# Fitting a nanobody to a helical, partly acidic surface

The site on the DUF7344 domain-containing protein of Natrarchaeobaculum sulfurireducens posed a mixed chemical problem. Its helices and an adjoining loop offered small nonpolar side chains interspersed with acidic and other polar groups. A binder had to cover the former without stranding the latter away from water or hydrogen-bond partners.

Target sequence: MESDSMTEHPIVDEDGLVRATCDLESLFRLLANDRRRQVAATLEAMADDCIDLEETLTAVATANGDSKADRDDWRVEFHHVHLPLFEDVGLMEYDEHTGTVRWYHCDVLTDVLSAVDADRSAVVR

Starting nanobody sequence: EVQLVESGGGLVQAGGSLRLSCAASGSILTTLVAGWYRQAPGKQRVVVASILGATRRGYSNSVKGRFTISRDNAKNTVYLQMNSLKPEDTAVYYCWLLYNNTFLYWGQGTQVTVSS

Every effect reported here rested on a model of the complex, so structures and outcomes alike were computed, not measured. Numbering runs sequentially along each chain, without an antibody scheme, and residues belong to the nanobody unless assigned to the target. The starting design served as the first lead.

## Round 1: p.Gly58Leu

Incorporating p.Gly58Leu sharply reduced predicted affinity. In CDR2, Gly58 had grazed the target's loop residues Ala47 and Asp48, whereas the leucine variant could not be placed reliably. Glycine has only a hydrogen for a side chain, so leucine may have crowded the loop.

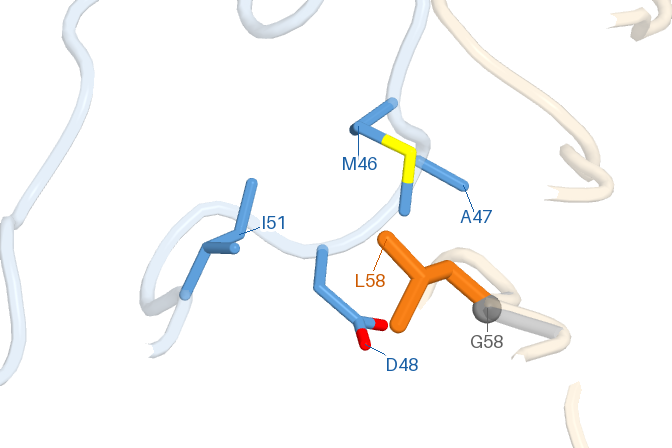
p.Gly58Leu, overlaid on the earlier pose near target Ala47 and Asp48, with the old side chain gray, the new one orange and target residues blue. Dashes in these pictures mark polar contacts in a single prediction; the text counts only contacts that most of the models share.

## Round 2: p.Val33Leu

For p.Val33Leu, modelled binding worsened greatly. Val33 in CDR1 had nestled against the target's Thr42, Ala45 and Met46, but leucine yielded no dependable complex. Since both are hydrophobic, the likely problem was leucine's longer reach and different branching.

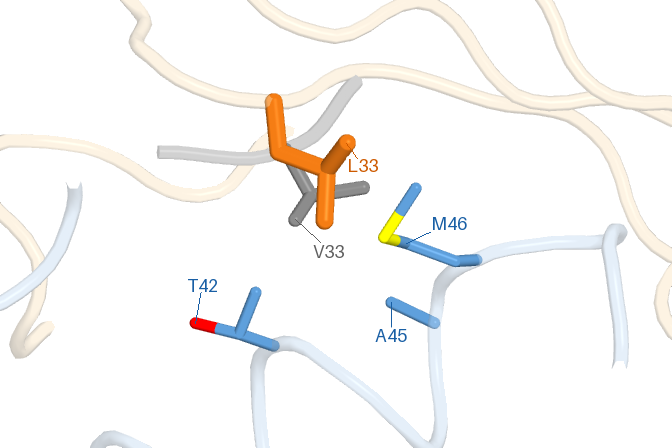
p.Val33Leu beside target Thr42, Ala45 and Met46.

## Round 3: p.Ser50Arg, p.Gly58Asp and p.Leu98Tyr

Together, p.Ser50Arg, p.Gly58Asp and p.Leu98Tyr were predicted to strongly disfavor complex formation. Ser50 in CDR2 had touched the target's Met46 and hydrogen-bonded to its Ala47 backbone, while Leu98 in CDR3 covered its Ala41. No credible arrangement remained. Arginine's bulk or an aspartate near the target's Asp48 could have been responsible, but the effects were inseparable.

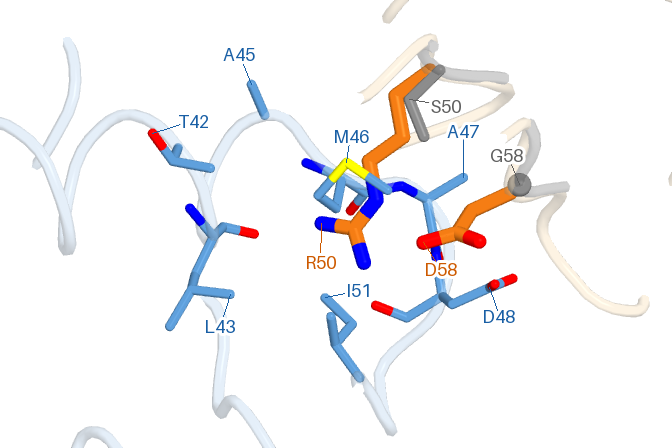
p.Ser50Arg and p.Gly58Asp, overlaid on the earlier pose near target Met46, Ala47 and Asp48.

## Round 4: p.Thr102Lys

The p.Thr102Lys variant roughly kept the computed strength of the current lead and was not adopted. Thr102 in CDR3 had only skimmed the target, while lysine formed a salt bridge with its Asp34. Exposed ion pairs often barely repay the cost of shedding water, which may have applied here.

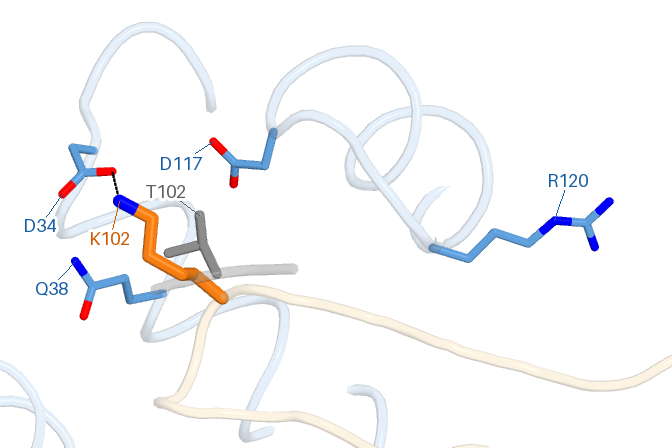
p.Thr102Lys near target Asp34, Gln38, Asp117 and Arg120.

## Round 5: p.Thr31Ala

Introducing p.Thr31Ala boosted predicted affinity, and this variant became the current lead. Neither threonine nor alanine at this CDR1 position touched the target consistently, so contacts did not explain the gain.

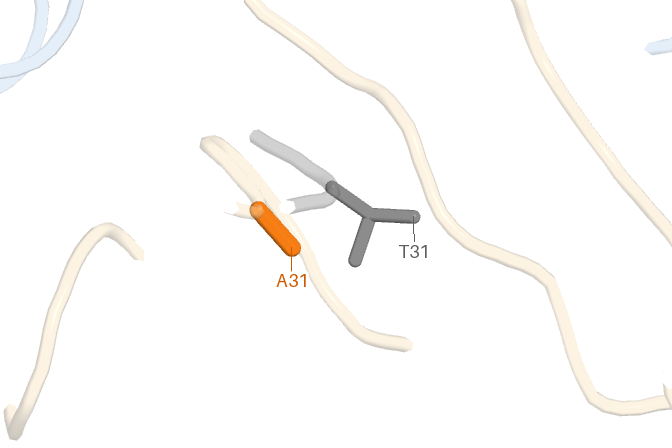
p.Thr31Ala, with no target residue close enough to draw.

## Round 6: p.Thr102Val

With p.Thr102Val, modelled binding held, and the lead stayed unchanged. Thr102 had by now been hydrogen-bonding to the target's Asp117. Valine, similar in shape but lacking the hydroxyl, leaned on the target's Arg37 and Gln38 instead, apparently an even trade.

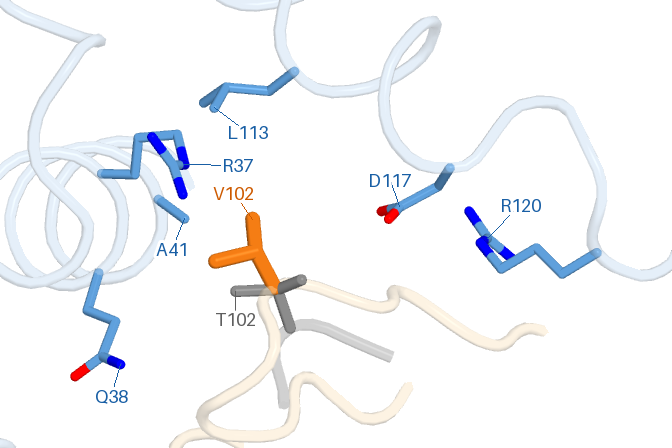
p.Thr102Val near target Arg37, Gln38 and Asp117.

## Round 7: p.Val33Thr, p.Gly58Asn and p.Trp96Tyr

Combining p.Val33Thr, p.Gly58Asn and p.Trp96Tyr heavily disfavored the complex in the prediction. Val33 and CDR3's Trp96 had both rested on the target's Ala45, with Gly58 beside its loop. The variant found no convincing position. Added polarity over a nonpolar patch and crowding at position 58 were both plausible causes.

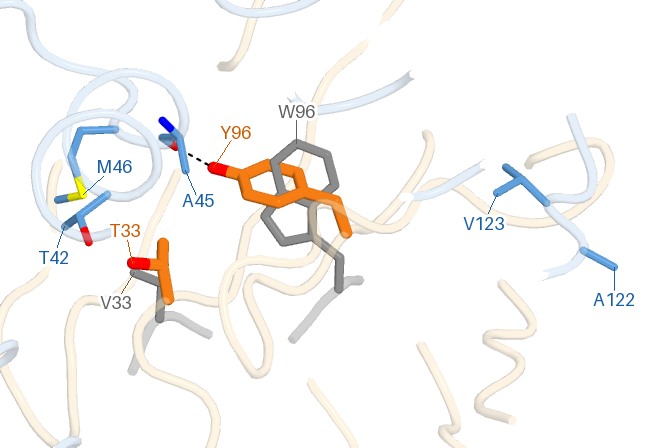
p.Val33Thr and p.Trp96Tyr near target Thr42, Ala45 and Met46.

## Round 8: p.Tyr59Asp

The interaction made by the p.Tyr59Asp variant about matched the current lead in computed strength, so it was set aside. Both CDR2 side chains merely brushed the target's Ala47 and Asp48. The nanobody shifted, gaining some packing but losing the salt bridge from Arg56 to the target's Glu55. The aromatic ring appeared dispensable.

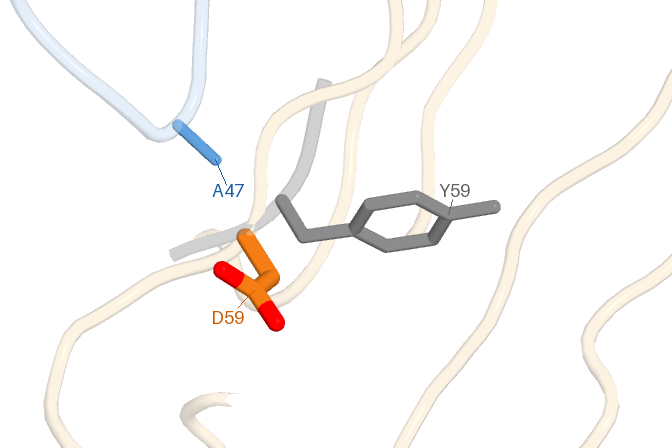
p.Tyr59Asp beside target Ala47.

## Round 9: p.Phe103Arg

Incorporating p.Phe103Arg raised predicted affinity and produced a new lead. Phe103 in CDR3 had hardly reached the target's Asp117, and arginine made no lasting contact. The nanobody repositioned, however, gaining hydrogen bonds from Arg56 to the target's Cys50 backbone and from Asn100 to its Asn64. The benefit was probably indirect.

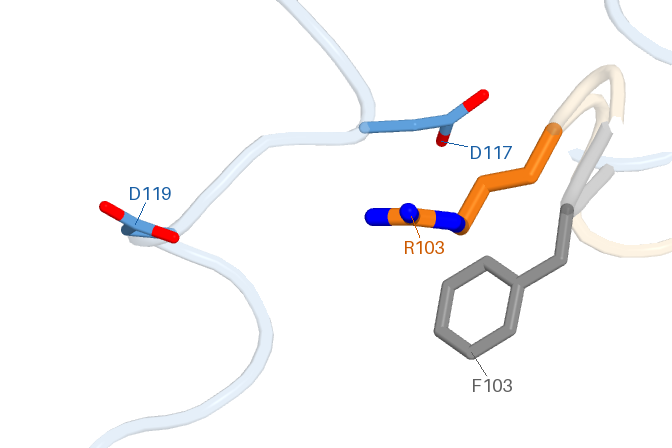
p.Phe103Arg near target Asp117 and Asp119.

## Round 10: p.Leu32Trp, p.Val33Phe and p.Trp96Phe

Under p.Leu32Trp, p.Val33Phe and p.Trp96Phe, modelled binding deteriorated severely. Leu32 in CDR1 had lain against the target's Val60 and Ala63, Val33 against its Thr42 and Met46, and Trp96 against its Ala45. The variant could not be docked with confidence. Two adjacent new rings may have overfilled the interface, although no substitution was isolated.

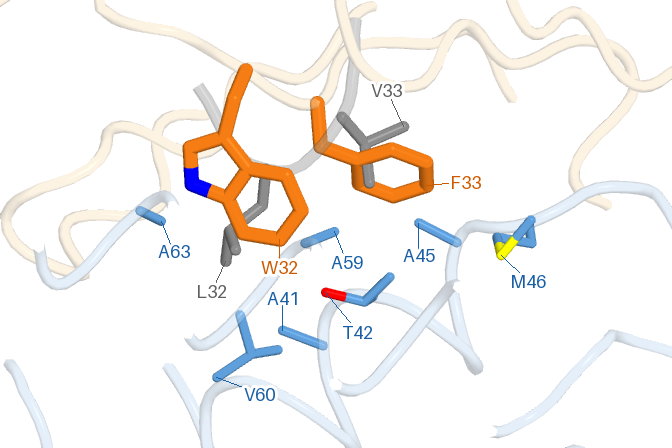
p.Leu32Trp and p.Val33Phe near target Thr42, Met46, Val60 and Ala63.

## Round 11: p.Gly58Ser

The p.Gly58Ser substitution likely disfavored complex formation, by prediction, and was dropped. Serine pressed on the target's Ala47 and Asp48, which glycine had only skirted, yet more contact did not help. All the replacements here suggested a need for glycine's tiny size or backbone freedom.

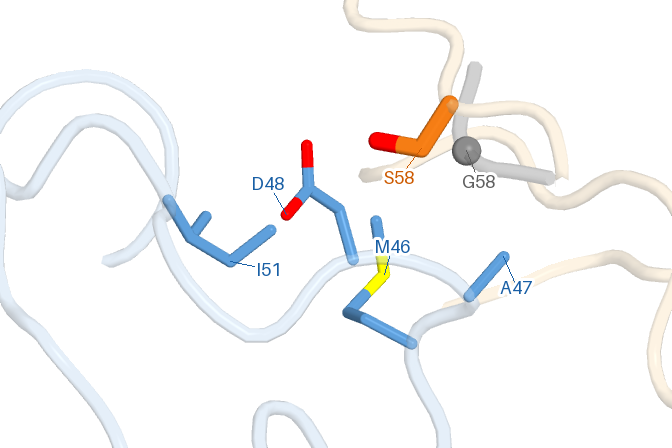
p.Gly58Ser beside target Ala47 and Asp48.

## Round 12: p.Asn100Pro

The p.Asn100Pro variant retained about the computed strength of the current lead without replacing it. Asn100 in CDR3 had hydrogen-bonded with the target's Gln38, Ala63 and Asn64, while proline kept only packing against that alanine. Either those bonds were worth little or proline's rigidity compensated.

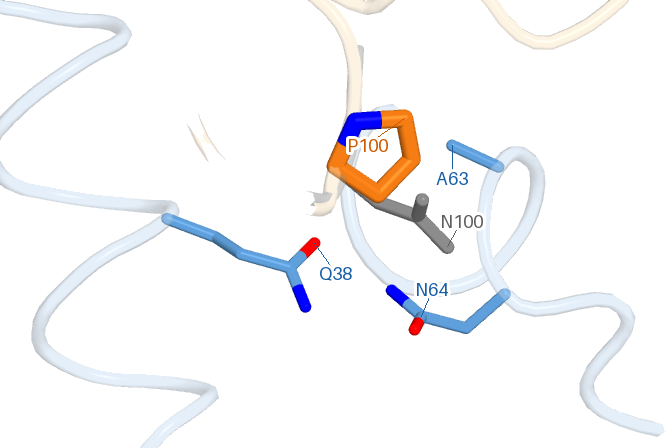
p.Asn100Pro near target Gln38, Ala63 and Asn64.

## Round 13: p.Arg56Thr, p.Thr102Val and p.Leu104Ser

Adding p.Arg56Thr, p.Thr102Val and p.Leu104Ser increased predicted affinity, and all were carried forward. In CDR2, Arg56 had formed salt bridges with the target's Asp48 and Glu55, whereas threonine hydrogen-bonded to that glutamate. Val102 gave up the bond to the target's Asp117 but still touched its Arg37 and Gln38. In CDR3, Ser104 engaged that aspartate through backbone and side chain, where leucine had made no stable contact.

Short hydroxyl side chains can suit carboxylates, but no single substitution could be credited. Valine alone had been neutral in an earlier lead.

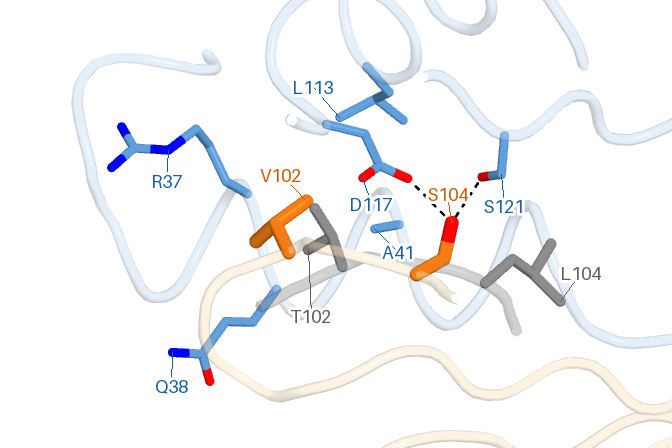
p.Thr102Val and p.Leu104Ser near target Arg37, Gln38 and Asp117.

## Round 14: p.Val102Leu

For p.Val102Leu, modelled binding improved, giving the next lead. Leucine preserved valine's packing on the target's Arg37 and Gln38 and extended to its Val116. Reaching this nonpolar partner probably outweighed the loss of a backbone hydrogen bond between Asn100 and the target's Gln38.

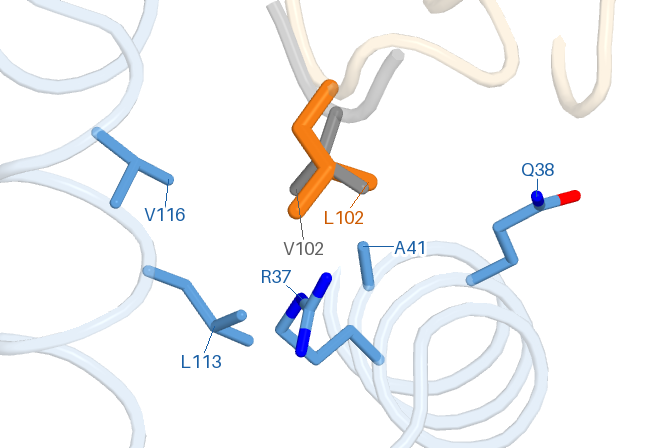
p.Val102Leu near target Arg37, Gln38 and Val116.

## Round 15: p.Leu98Tyr

Alone, p.Leu98Tyr was predicted to leave complex formation essentially unaffected, and it was not kept. Tyrosine covered the target's Ala45 as well as the Ala41 that leucine touched, but Leu102 lost its packing on the target's Arg37 and Gln38. This tolerance pointed toward the other substitutions in round 3, although the lead had since changed.

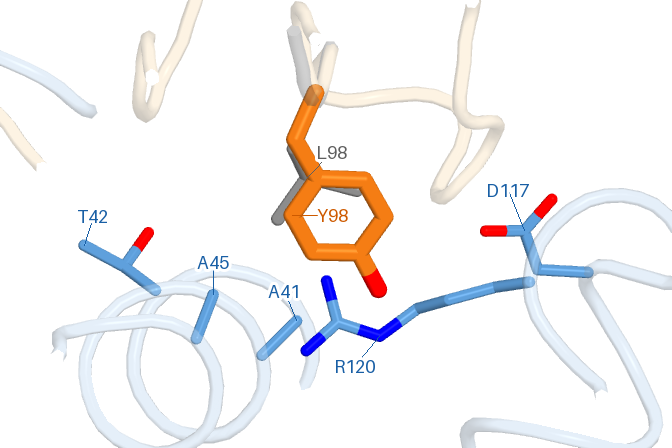
p.Leu98Tyr near target Ala41, Thr42 and Ala45.

## Round 16: p.Ser104Asn

The p.Ser104Asn variant stayed level with the current lead in computed strength, and serine was retained. Asparagine lost serine's hydrogen bonds to the target's Asp117 and found no steady partner. Those bonds therefore seemed inessential, a caution against attributing round 13 to them.

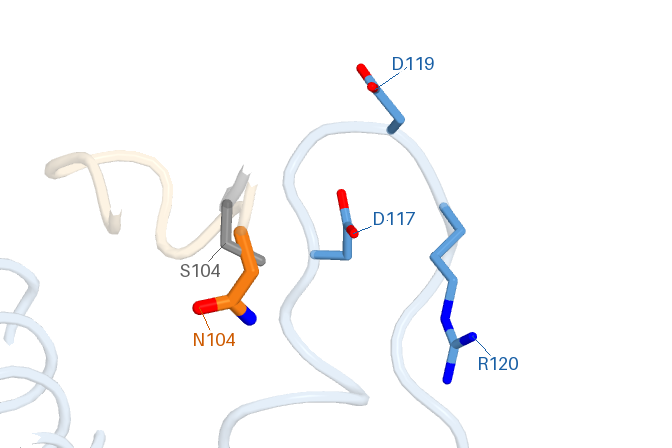
p.Ser104Asn near target Asp117, Asp119 and Arg120.

## Round 17: p.Leu29Ser

Incorporating p.Leu29Ser did not appreciably alter predicted affinity, so the lead stood. Leu29 in CDR1 had rested on the target's Thr62, which serine scarcely reached. That contact was probably minor, or offset by new contacts from framework Arg45 to the target's Val123 and Val124.

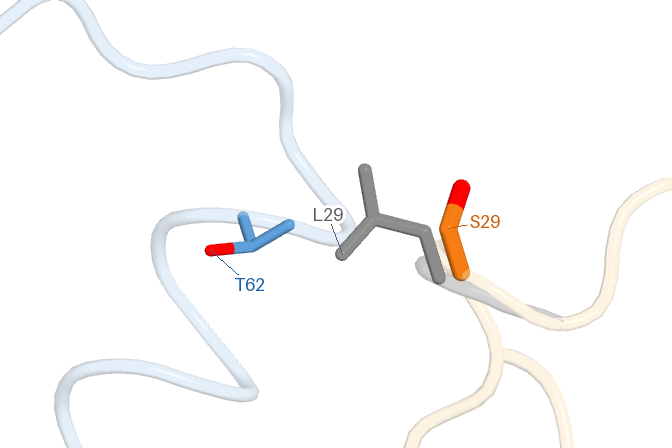
p.Leu29Ser beside target Thr62.

## The resulting design

The best design came from round 14 and carried p.Thr31Ala, p.Arg56Thr, p.Thr102Leu, p.Phe103Arg and p.Leu104Ser. Its interface was modelled with confidence, and its predicted binding far surpassed the starting design's.

Final nanobody sequence: EVQLVESGGGLVQAGGSLRLSCAASGSILTALVAGWYRQAPGKQRVVVASILGATTRGYSNSVKGRFTISRDNAKNTVYLQMNSLKPEDTAVYYCWLLYNNLRSYWGQGTQVTVSS

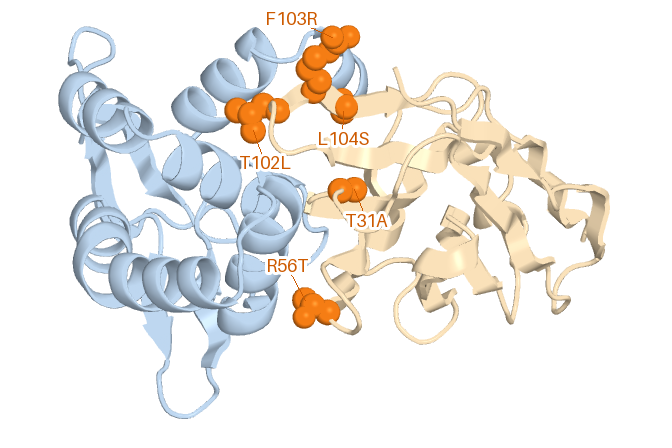
The final complex, with the target pale blue, the nanobody pale orange and side chains differing from the start as orange spheres.

## What this target wants from a binder

The predictions favored a closely fitted nonpolar core: compact Val33 against the target's Thr42, Ala45 and Met46, flanked by Leu32, Leu52, Trp96 and Leu98. Beside the target's loop, they favored glycine at 58, and the best design kept a small hydrogen-bonding serine at 50. Position 102 did best with a hydrophobic side chain long enough to reach the target's Val116.

Around this core, Thr55 and Thr56 met the target's Glu55, and Ser104 met its Asp117, although individual polar contacts often seemed expendable. Ala31 and Arg103 were favored without steady contacts, while positions 29, 59, 98, 100 and 104 tolerated the alternatives tested singly. The predictions argued against enlarging Val33, replacing Gly58, or counting on an added salt bridge alone to strengthen binding.